The target is arsenate reductase, with the sequence: MIKMYGIKNCDTIKKAQKFLINHQVDFEFIDFRDNPIDKTKLQTFVDKLTWEKLINKRSITYRNLNDEEKDNITLELVLKNPTLIKRPVLVTNNDIMVGFSEKSYLELC

The starting antibody Fv, its heavy chain (HC) and light chain (LC) each numbered sequentially, is: VH: QVQLQESGPGLVKPSETLSLTCTVSGFSVSSYYWHWVRQAPGKGLEWLGVISYNGLTEYNTPFTSRLTISVDTSKNQFSLKLSSVTAADTAVYYCARHDMSPLDHWGQGTLVTVSS VL: EIVLTQSPDFQSVTPKEKVTITCRASQSVYYFLHWYQQKPDQSPKLLIKHISTLASGIPSRFSGSGSGTDFTLTINSLEAEDAATYYCQQQIHLPNTFGQGTKLEIK

The two are predicted to dock like this:
């Protein structure tokens, strides 16, 4: 079962969900606020993607971090501030993807 | 063979709710994606929305506040409700099947007239 | 939303002639472009799927071509029963939009 992580009602999440529905790709949606990501799951994302790919540096949350926090992104910081995570995070059997990409999502079809 | 048949009232008063049912035969309603499409007299085709076999719905933007599509697996049916109708909602309404291909099976259509 | 623009809106044609109908998308629809035929007082019928694949039971005089944003439906030797309105549809994104239609009449 493909799992999509994010924040419900976000425009990018809606776009990704509509795309998967339109192409008959089954998924489960997991809202970070309703189901906080645990340390093990977040570590899995980081190991696959790195912080550079995973962190949304354009978010208000990121811009409000001080310089030390920006220079040293930790699991604890991100667990307490899940809006730092790019969305959606799409977990398939063999891959973890961030953000919506039409080309990448077409490969799921 | 898969067959789809629309049913419901042909006349609806303005401001009321238009309610239609599509009866599916030949396959389980739980196996495919199901669409509603309408066609105003003399006009082209307008996509209304879809329901997945998991019950997830997506609606065309102008209809998001007024349209509900649902499925009844016990009767092998899916349905459309469109609230607050006006004369602009007068159309032939089609149900259609979506299977990895485009809309490959269509109902015969049912005319719904909204008369003030 | 993806807009599909068909050309022409209307064409009066002679039997046995070649007919070409175009569909232009406002952005790439990849191969998710389909054609439907709707005869008077009938439901639409799937004609061509995924640009160029004929649906079951469709005569070989129908063909489709194109890529990306520009697509063509061709009828190589028009028959009287081909008098209908033809619609293209994109299925890359919701909402799945249709072209405005092309009506063919036989002279």
């Amino acid at each position: 079962m493909i799992k999509m992580y994010g924040i419900k009602n976000c425009d990018t999440i809606k776009k990704a969900q509509k795309f998967l529905i339109n192409h008959q790709v089954d998924f489960e949606f997991i809202d970070f606020r309703d189901n906080p990501i645990d340390k093990t799951k977040l570590q899995t994302f980081v190991d696959k993607l790195t912080w550079e790919k995973l962190i949304n540096k354009r978010s208000i949350t990121y811009r409000n971090l001080n310089d030390e926090e920006k220079d040293n992104i930790t699991l604890e910081l991100v667990l307490k501030n899940p809006t730092l995570i790019k969305r959606p995070v799409l977990v398939t059997n063999n891959d973890i993807m961030v953000g919506f990409s039409e080309k990448s999502y077409l490969e799921l079809c | 063979q898969v067959q789809l048949q629309e049913s419901g009232p042909g006349l609806v008063k303005p401001s009321e709710t238009l309610s239609l049912t599509c009866t599916v035969s030949g396959f389980s309603v739980s196996s495919y994606y199901w669409h509603w499409v309408r066609q105003a007299p003399g006009k082209g085709l307008e996509w209304l929305g879809v329901i997945s076999y998991n019950g997830l719905t997506e609606y065309n933007t102008p209809f998001t506040s007024r349209l509900t599509i649902s499925v009844d697996t016990s009767k092998n049916q899916f349905s459309l409700k469109l609230s607050s109708v006006t004369a602009a909602d007068t159309a032939v309404y089609y149900c259609a099947r979506h299977d990895m291909s485009p809309l490959d099976h269509w109902g015969q259509g049912t005319l719904v007239t909204v008369s003030s | 939303e993806i807009v599909l623009t068909q050309s022409p809106d209307f064409q009066s044609v002679t039997p046995k002639e070649k007919v070409t109908i175009t569909c232009r998308a406002s952005q790439s629809v990849y191969y998710f472009l389909h054609w439907y035929q709707q005869k008077p007082d009938q439901s639409p019928k799937l004609l061509i799927k995924h640009i160029s694949t004929l649906a079951s039971g469709i005569p070989s005089r129908f063909s489709g071509s194109g890529s990306g944003t520009d697509f063509t439906l061709t009828i190589n030797s028009l028959e009287a029963e081909d008098a209908a309105t033809y619609y293209c549809q994109q299925q890359i994104h919701l909402p799945n939009t249709f072209g405005q239609g092309t009506k063919l009449e036989i002279k």

All structures and outcomes here are computed predictions, and none has been tested by experiment.

Q: What is the net effect on binding of histidine in place of LC Leu94, in CDR-L3?

A: The starting design has no reliable placement on the target, so the leucine's contacts are unknown. A net loss is predicted. The variant cannot be placed either, which leaves the loss unexplained, and the starting design remains the parent.

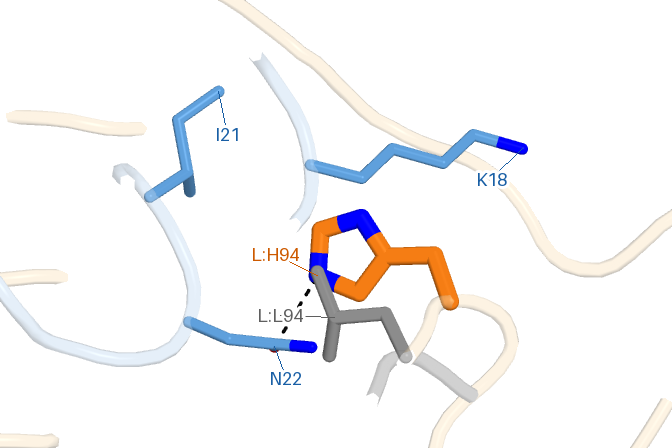
Histidine (orange) in place of LC Leu94 (gray) is shown with target Lys18, Ile21 and Asn22 (blue). These views use one predicted model apiece and draw its polar contacts as dashes; some don't hold up in repeat predictions, and the text doesn't count them.

Q: Is binding worse or better with threonine in place of HC His98, in CDR-H3?

A: Neither; predicted binding is about the same. The pose is uncertain with both the ring and the smaller side chain, and the parent stays.

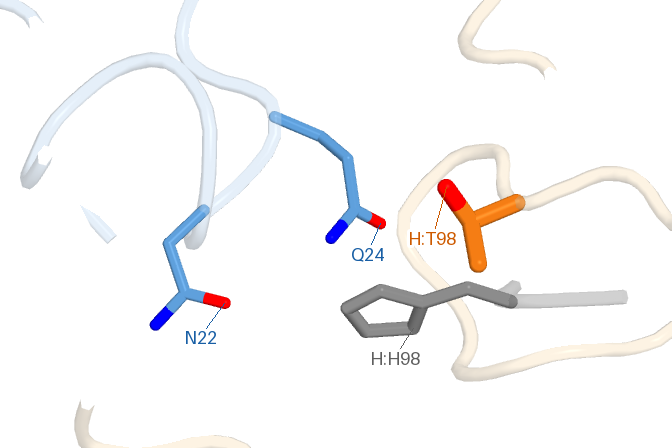
Threonine in place of HC His98 is shown with target Asn22 and Gln24.

Q: Does threonine in place of LC Gln91, in CDR-L3, make the antibody bind better?

A: No, modelled binding stays about level. The threonine does make a backbone hydrogen bond to target Asn22, but without a gain it is not carried forward.

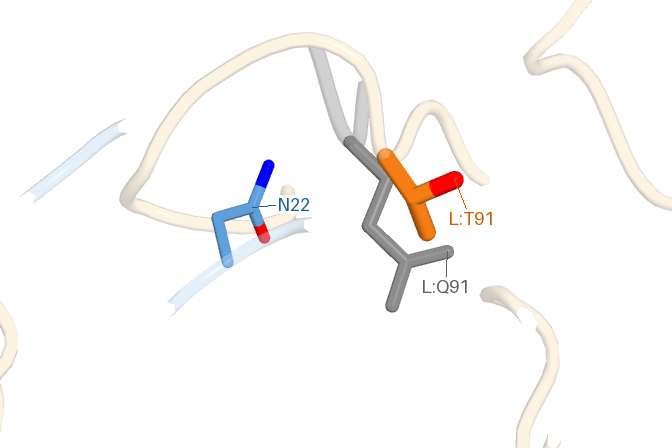
Threonine in place of LC Gln91 is shown with target Asn22.

Q: Is histidine in place of LC Phe32, in CDR-L1, likely to harm binding?

A: Yes, it is predicted to be harmful. The new ring is smaller and more polar, but with neither design reliably placed, no particular contact can be blamed.

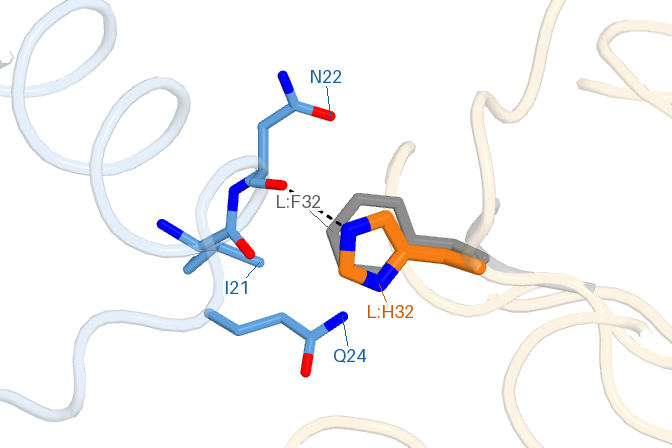
Histidine in place of LC Phe32 is shown with target Ile21, Asn22 and Gln24, the parent overlaid on the variant's pose.

Q: What is the net effect of glutamate in place of HC Asp99, in CDR-H3, together with threonine in place of LC His93, in CDR-L3?

A: A net loss in predicted binding. The pose is still unresolved, and the effects of the two substitutions cannot be separated. Neither is kept.

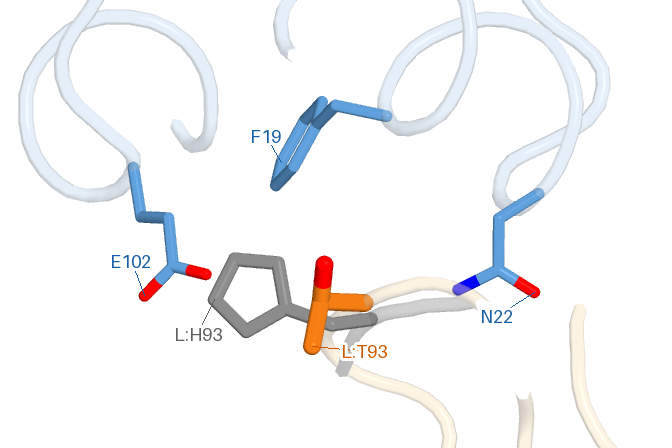
Threonine in place of LC His93 is shown with target Phe19, Asn22 and Glu102.

Q: Is binding worse or better with arginine in place of HC Tyr53, in CDR-H2?

A: Far better, the prediction says. The antibody now takes a well-defined pose, with the arginine lying against target Asp26 and forming a salt bridge to it. A positive charge paired with this loop carboxylate probably supplies an anchor that neutral tyrosine cannot. This variant becomes the parent.

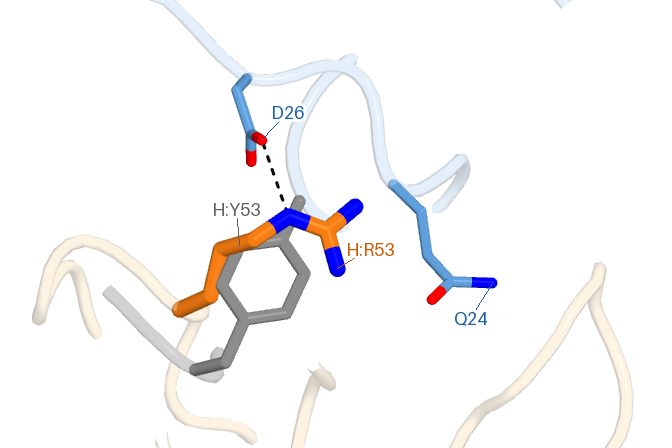
Arginine in place of HC Tyr53 is shown with target Gln24 and Asp26.

Q: Does leucine in place of LC Gln91, which has a backbone hydrogen bond to target Asn22, improve binding?

A: No, the variant is predicted to bind far worse. The backbone bond survives, so the contacts do not explain the drop. Since threonine is tolerated in the earlier parent, this position may prefer a polar side chain.

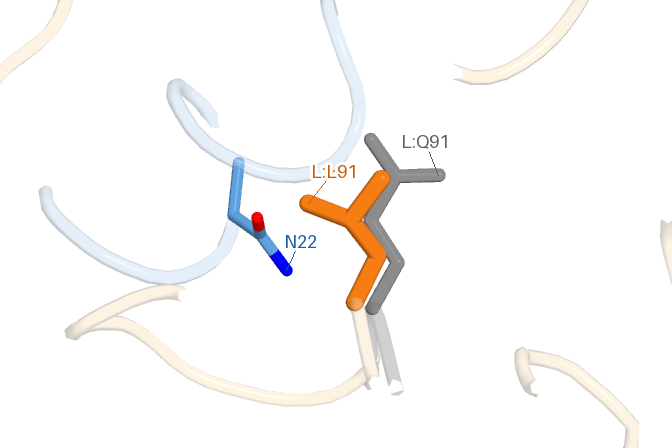
Leucine in place of LC Gln91 is shown with target Asn22.

Q: HC Leu56, in CDR-H2, rests against target Ile21 and Phe27, and LC His93 hydrogen-bonds to target Glu102. Is isoleucine in place of the first, with lysine in place of the second, likely to be harmful?

A: Yes, weaker binding is expected. The isoleucine keeps both partners and the lysine forms a salt bridge with target Glu102, so the contacts offer no clear cause. A new charge pair does not guarantee a better design.

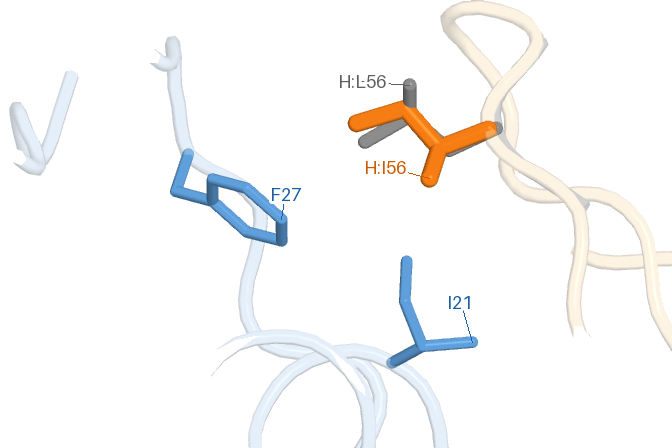
Isoleucine in place of HC Leu56 is shown with target Ile21 and Phe27.

Q: HC His98 touches and hydrogen-bonds to target Gln24, while LC Phe32 lies against target His23 and Leu106. What is the net effect of glutamine in place of each?

A: A large predicted loss, and the pose is no longer dependable. Removing two rings may strip packing from adjacent target residues, though the share of each substitution is unknown.

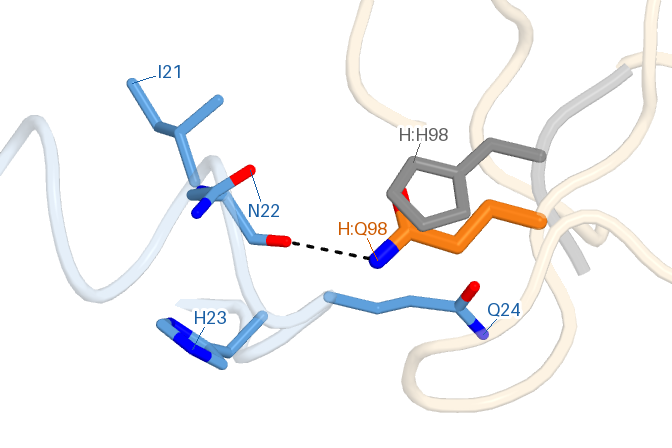
Glutamine in place of HC His98 is shown with target Ile21, Asn22, His23 and Gln24.

Q: Is binding worse or better with phenylalanine in place of HC Glu58, a CDR-H2 residue that meets target Lys18 and Ile21?

A: Far worse, as modelled. The ring still reaches target Lys18 but loses Ile21. A flexible, acidic side chain plausibly suits this lysine-bearing stretch of helix better than a rigid, uncharged one.

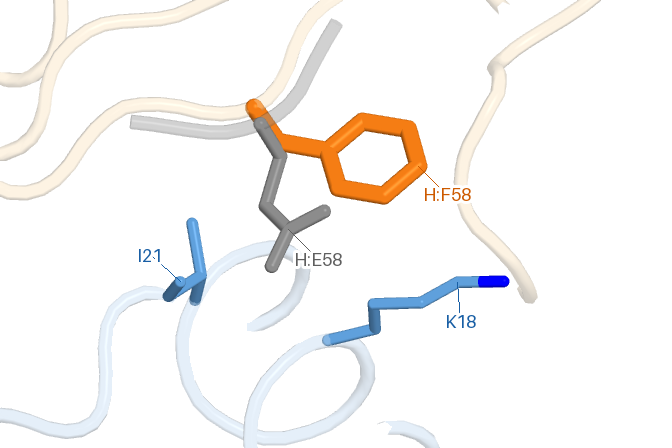
Phenylalanine in place of HC Glu58 is shown with target Lys18 and Ile21.

Q: HC Val50, in CDR-H2, grazes target Ile21, and HC Arg53 pairs with target Asp26. Does binding improve with threonine in place of the valine and tyrosine in place of the arginine?

A: No, predicted binding falls steeply, and the pose becomes uncertain. Losing the salt bridge is the likely cause, since tyrosine and arginine have already been compared alone at this position. The threonine's own effect is unknown.

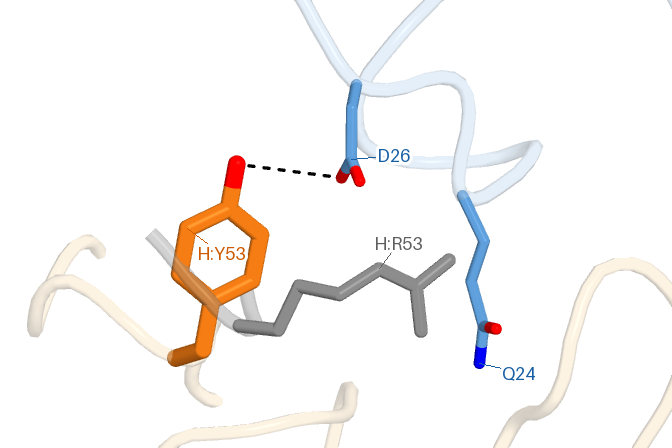
Tyrosine in place of HC Arg53 is shown with target Gln24 and Asp26.

Q: Is serine in place of LC Leu94, which in this parent sits against target Lys18 and Asn22, likely to hurt binding?

A: Yes, harm is predicted. Serine keeps contact with target Lys18 but not Asn22. With histidine also doing worse here, leucine's nonpolar shape seems the better fit against the helix.

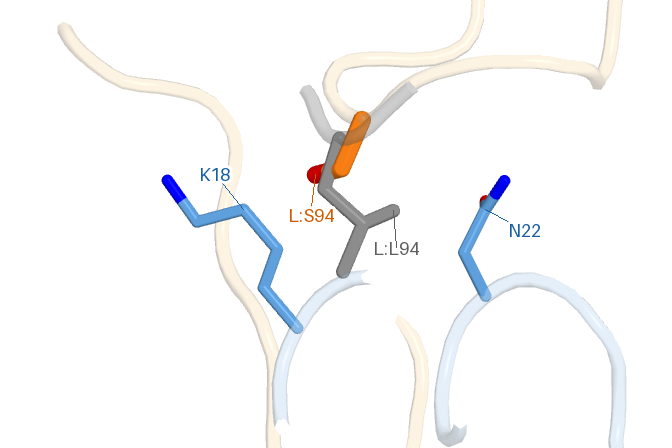
Serine in place of LC Leu94 is shown with target Lys18 and Asn22.

Q: HC Tyr33, in CDR-H1, contacts target Ile21 and Gln24 and hydrogen-bonds to target Asp26, the salt-bridge partner of HC Arg53. What is the net effect of tryptophan in place of that tyrosine and serine in place of that arginine?

A: A large loss in computed binding, with no trustworthy pose. Both side chains that bond to target Asp26 are replaced at once, which probably explains the result without singling out either.

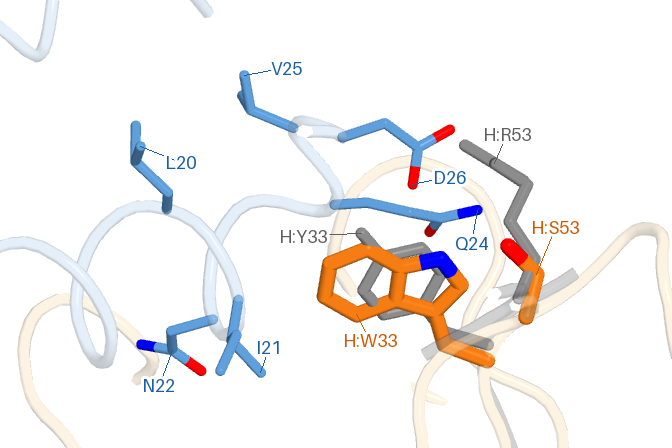
Tryptophan in place of HC Tyr33 and serine in place of HC Arg53 are shown with target residues including Ile21, Gln24 and Asp26.

Q: HC Asn54, in CDR-H2, brushes target Met1, Asp26 and Phe27, and LC Phe32 covers target His23 and Leu106. Is binding worse or better with lysine in place of the asparagine and threonine in place of the phenylalanine?

A: It is predicted to be far worse. The lysine only skims target Met1 and Asp26, and the threonine hardly reaches target His23 and Leu106. Elsewhere, LC Tyr31 meets target Leu106, LC Ile92 meets target Phe19, and LC Gln91 gains a backbone hydrogen bond to target His23, but these do not compensate. Every variant lacking LC Phe32 does worse, suggesting that its ring matters, though the lysine may contribute here.

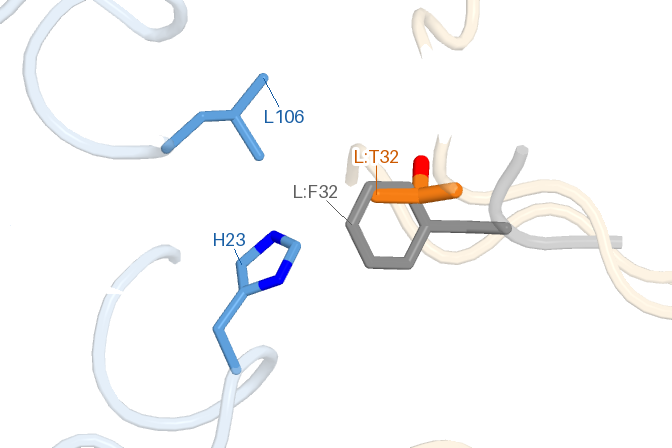
Threonine in place of LC Phe32 is shown with target His23 and Leu106.

Q: LC Ile92, in CDR-L3, makes backbone hydrogen bonds to target Asn22 and His23. Does tyrosine in its place make the antibody bind better?

A: Yes, predicted binding goes up. Tyrosine keeps both bonds, settles against target Phe19, Glu102 and Leu106, and hydrogen-bonds to that glutamate. A ring tipped with a hydroxyl appears to suit a helical patch that is partly nonpolar and partly acidic. This variant becomes the parent.

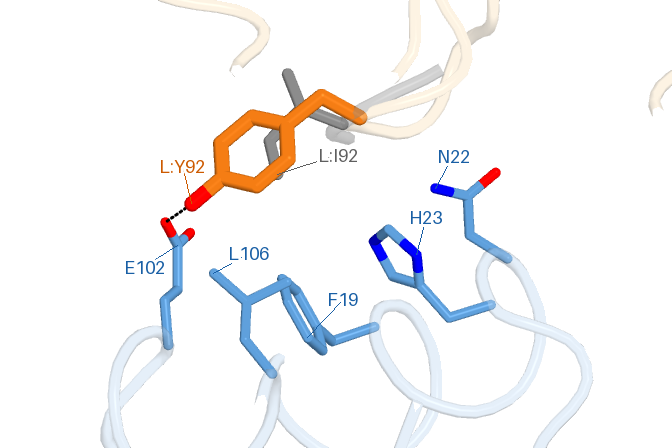
Tyrosine in place of LC Ile92 is shown with target Phe19, Asn22, His23, Glu102 and Leu106.

Q: In CDR-H3, HC His98 leans on and hydrogen-bonds to target Gln24, which HC Met100 only just reaches. Is threonine in place of the histidine, with lysine in place of the methionine, likely to be harmful?

A: No, the pair is predicted to help, and both pass into the parent. Threonine gives up the packing but keeps a hydrogen bond to target Gln24, while HC Lys100 and HC Ser101 each gain a backbone hydrogen bond to it. The loop may now fit more closely around the glutamine. Threonine alone is neutral in the starting design, but that is a different parent, so the credit stays with the pair.

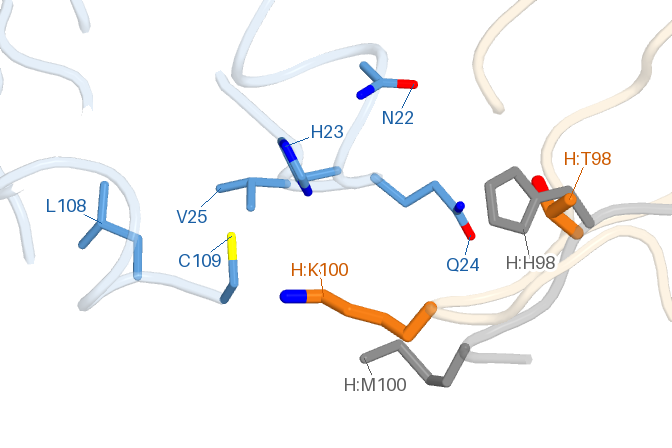
Threonine in place of HC His98 and lysine in place of HC Met100 are shown with target residues including His23, Gln24, Leu108 and Cys109.

Q: What is the net effect of histidine in place of HC Tyr33, which still contacts target Ile21 and Gln24 and hydrogen-bonds to target Asp26?

A: A large net loss is predicted. Histidine retains only the contact with target Gln24, and HC Ser101 loses its backbone bond to that residue. The shorter side chain probably cannot span from target Ile21 to Asp26 as tyrosine does.

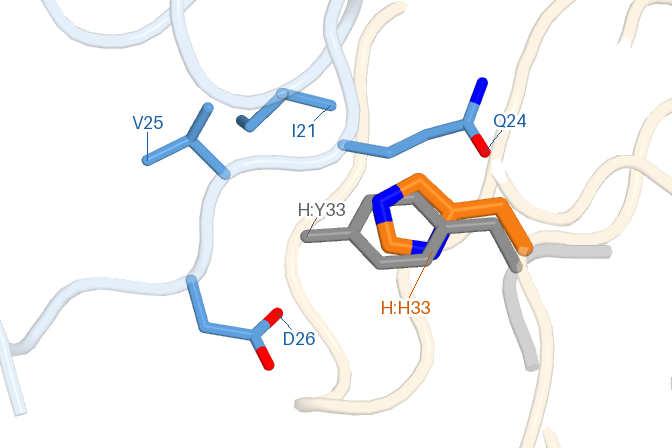
Histidine in place of HC Tyr33 is shown with target Ile21, Gln24, Val25 and Asp26.

Q: Is binding worse or better with glutamine in place of LC Asn96, a CDR-L3 residue hydrogen-bonded to target Asn22?

A: Neither; modelled binding is essentially unchanged. The longer amide bonds to the same partner, so its extra carbon seems to be tolerated without adding anything. The parent keeps asparagine.

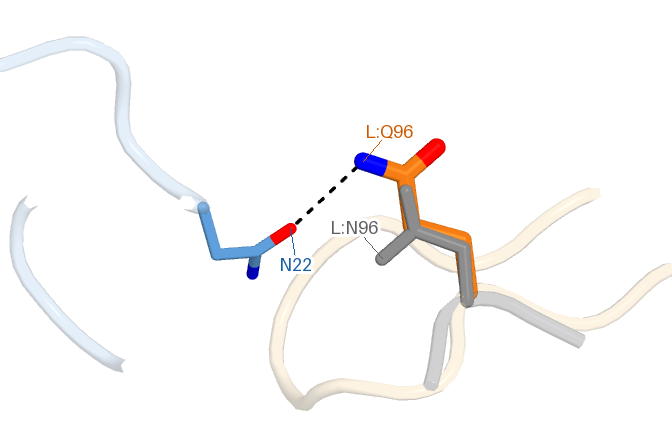
Glutamine in place of LC Asn96 is shown with target Asn22.

The best design carries HC Arg53, HC Thr98, HC Lys100 and LC Tyr92. It has a confidently modelled interface and is predicted to bind far better than the start.

Its sequence is: VH: QVQLQESGPGLVKPSETLSLTCTVSGFSVSSYYWHWVRQAPGKGLEWLGVISRNGLTEYNTPFTSRLTISVDTSKNQFSLKLSSVTAADTAVYYCARTDKSPLDHWGQGTLVTVSS VL: EIVLTQSPDFQSVTPKEKVTITCRASQSVYYFLHWYQQKPDQSPKLLIKHISTLASGIPSRFSGSGSGTDFTLTINSLEAEDAATYYCQQQYHLPNTFGQGTKLEIK

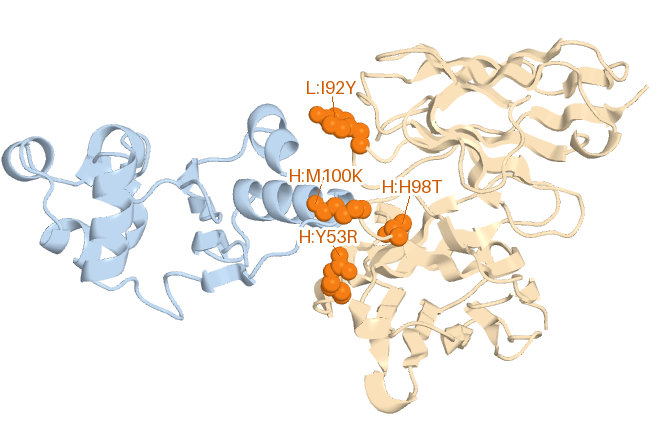
The whole final complex is shown with the target pale blue, the antibody pale orange and the side chains that differ from the start as orange spheres.

What, then, does this target want from a binder? The predictions most strongly favor two partners for target Asp26: arginine at HC 53 for a salt bridge, and tyrosine at HC 33 for a hydrogen bond and packing against target Ile21 and Gln24. They also favor a CDR-H3 that offers target Gln24 several hydrogen bonds, mostly backbone ones, as it does with HC Thr98 and Lys100 together.

On the target's helices, the predictions favor aromatic rings, tyrosine at LC 92 and probably phenylalanine at LC 32, over the patch formed by target Phe19, His23, Glu102 and Leu106. Glutamate at HC 58 and leucine at LC 94 suit the stretch bearing target Lys18, Ile21 and Asn22, while either amide serves at LC 96.

The predictions argue against removing the charge at HC 53, shrinking the ring at HC 33 or LC 32, and placing phenylalanine at HC 58, leucine at LC 91, or serine or histidine at LC 94. Added contacts appear to help most when the existing anchors stay in place.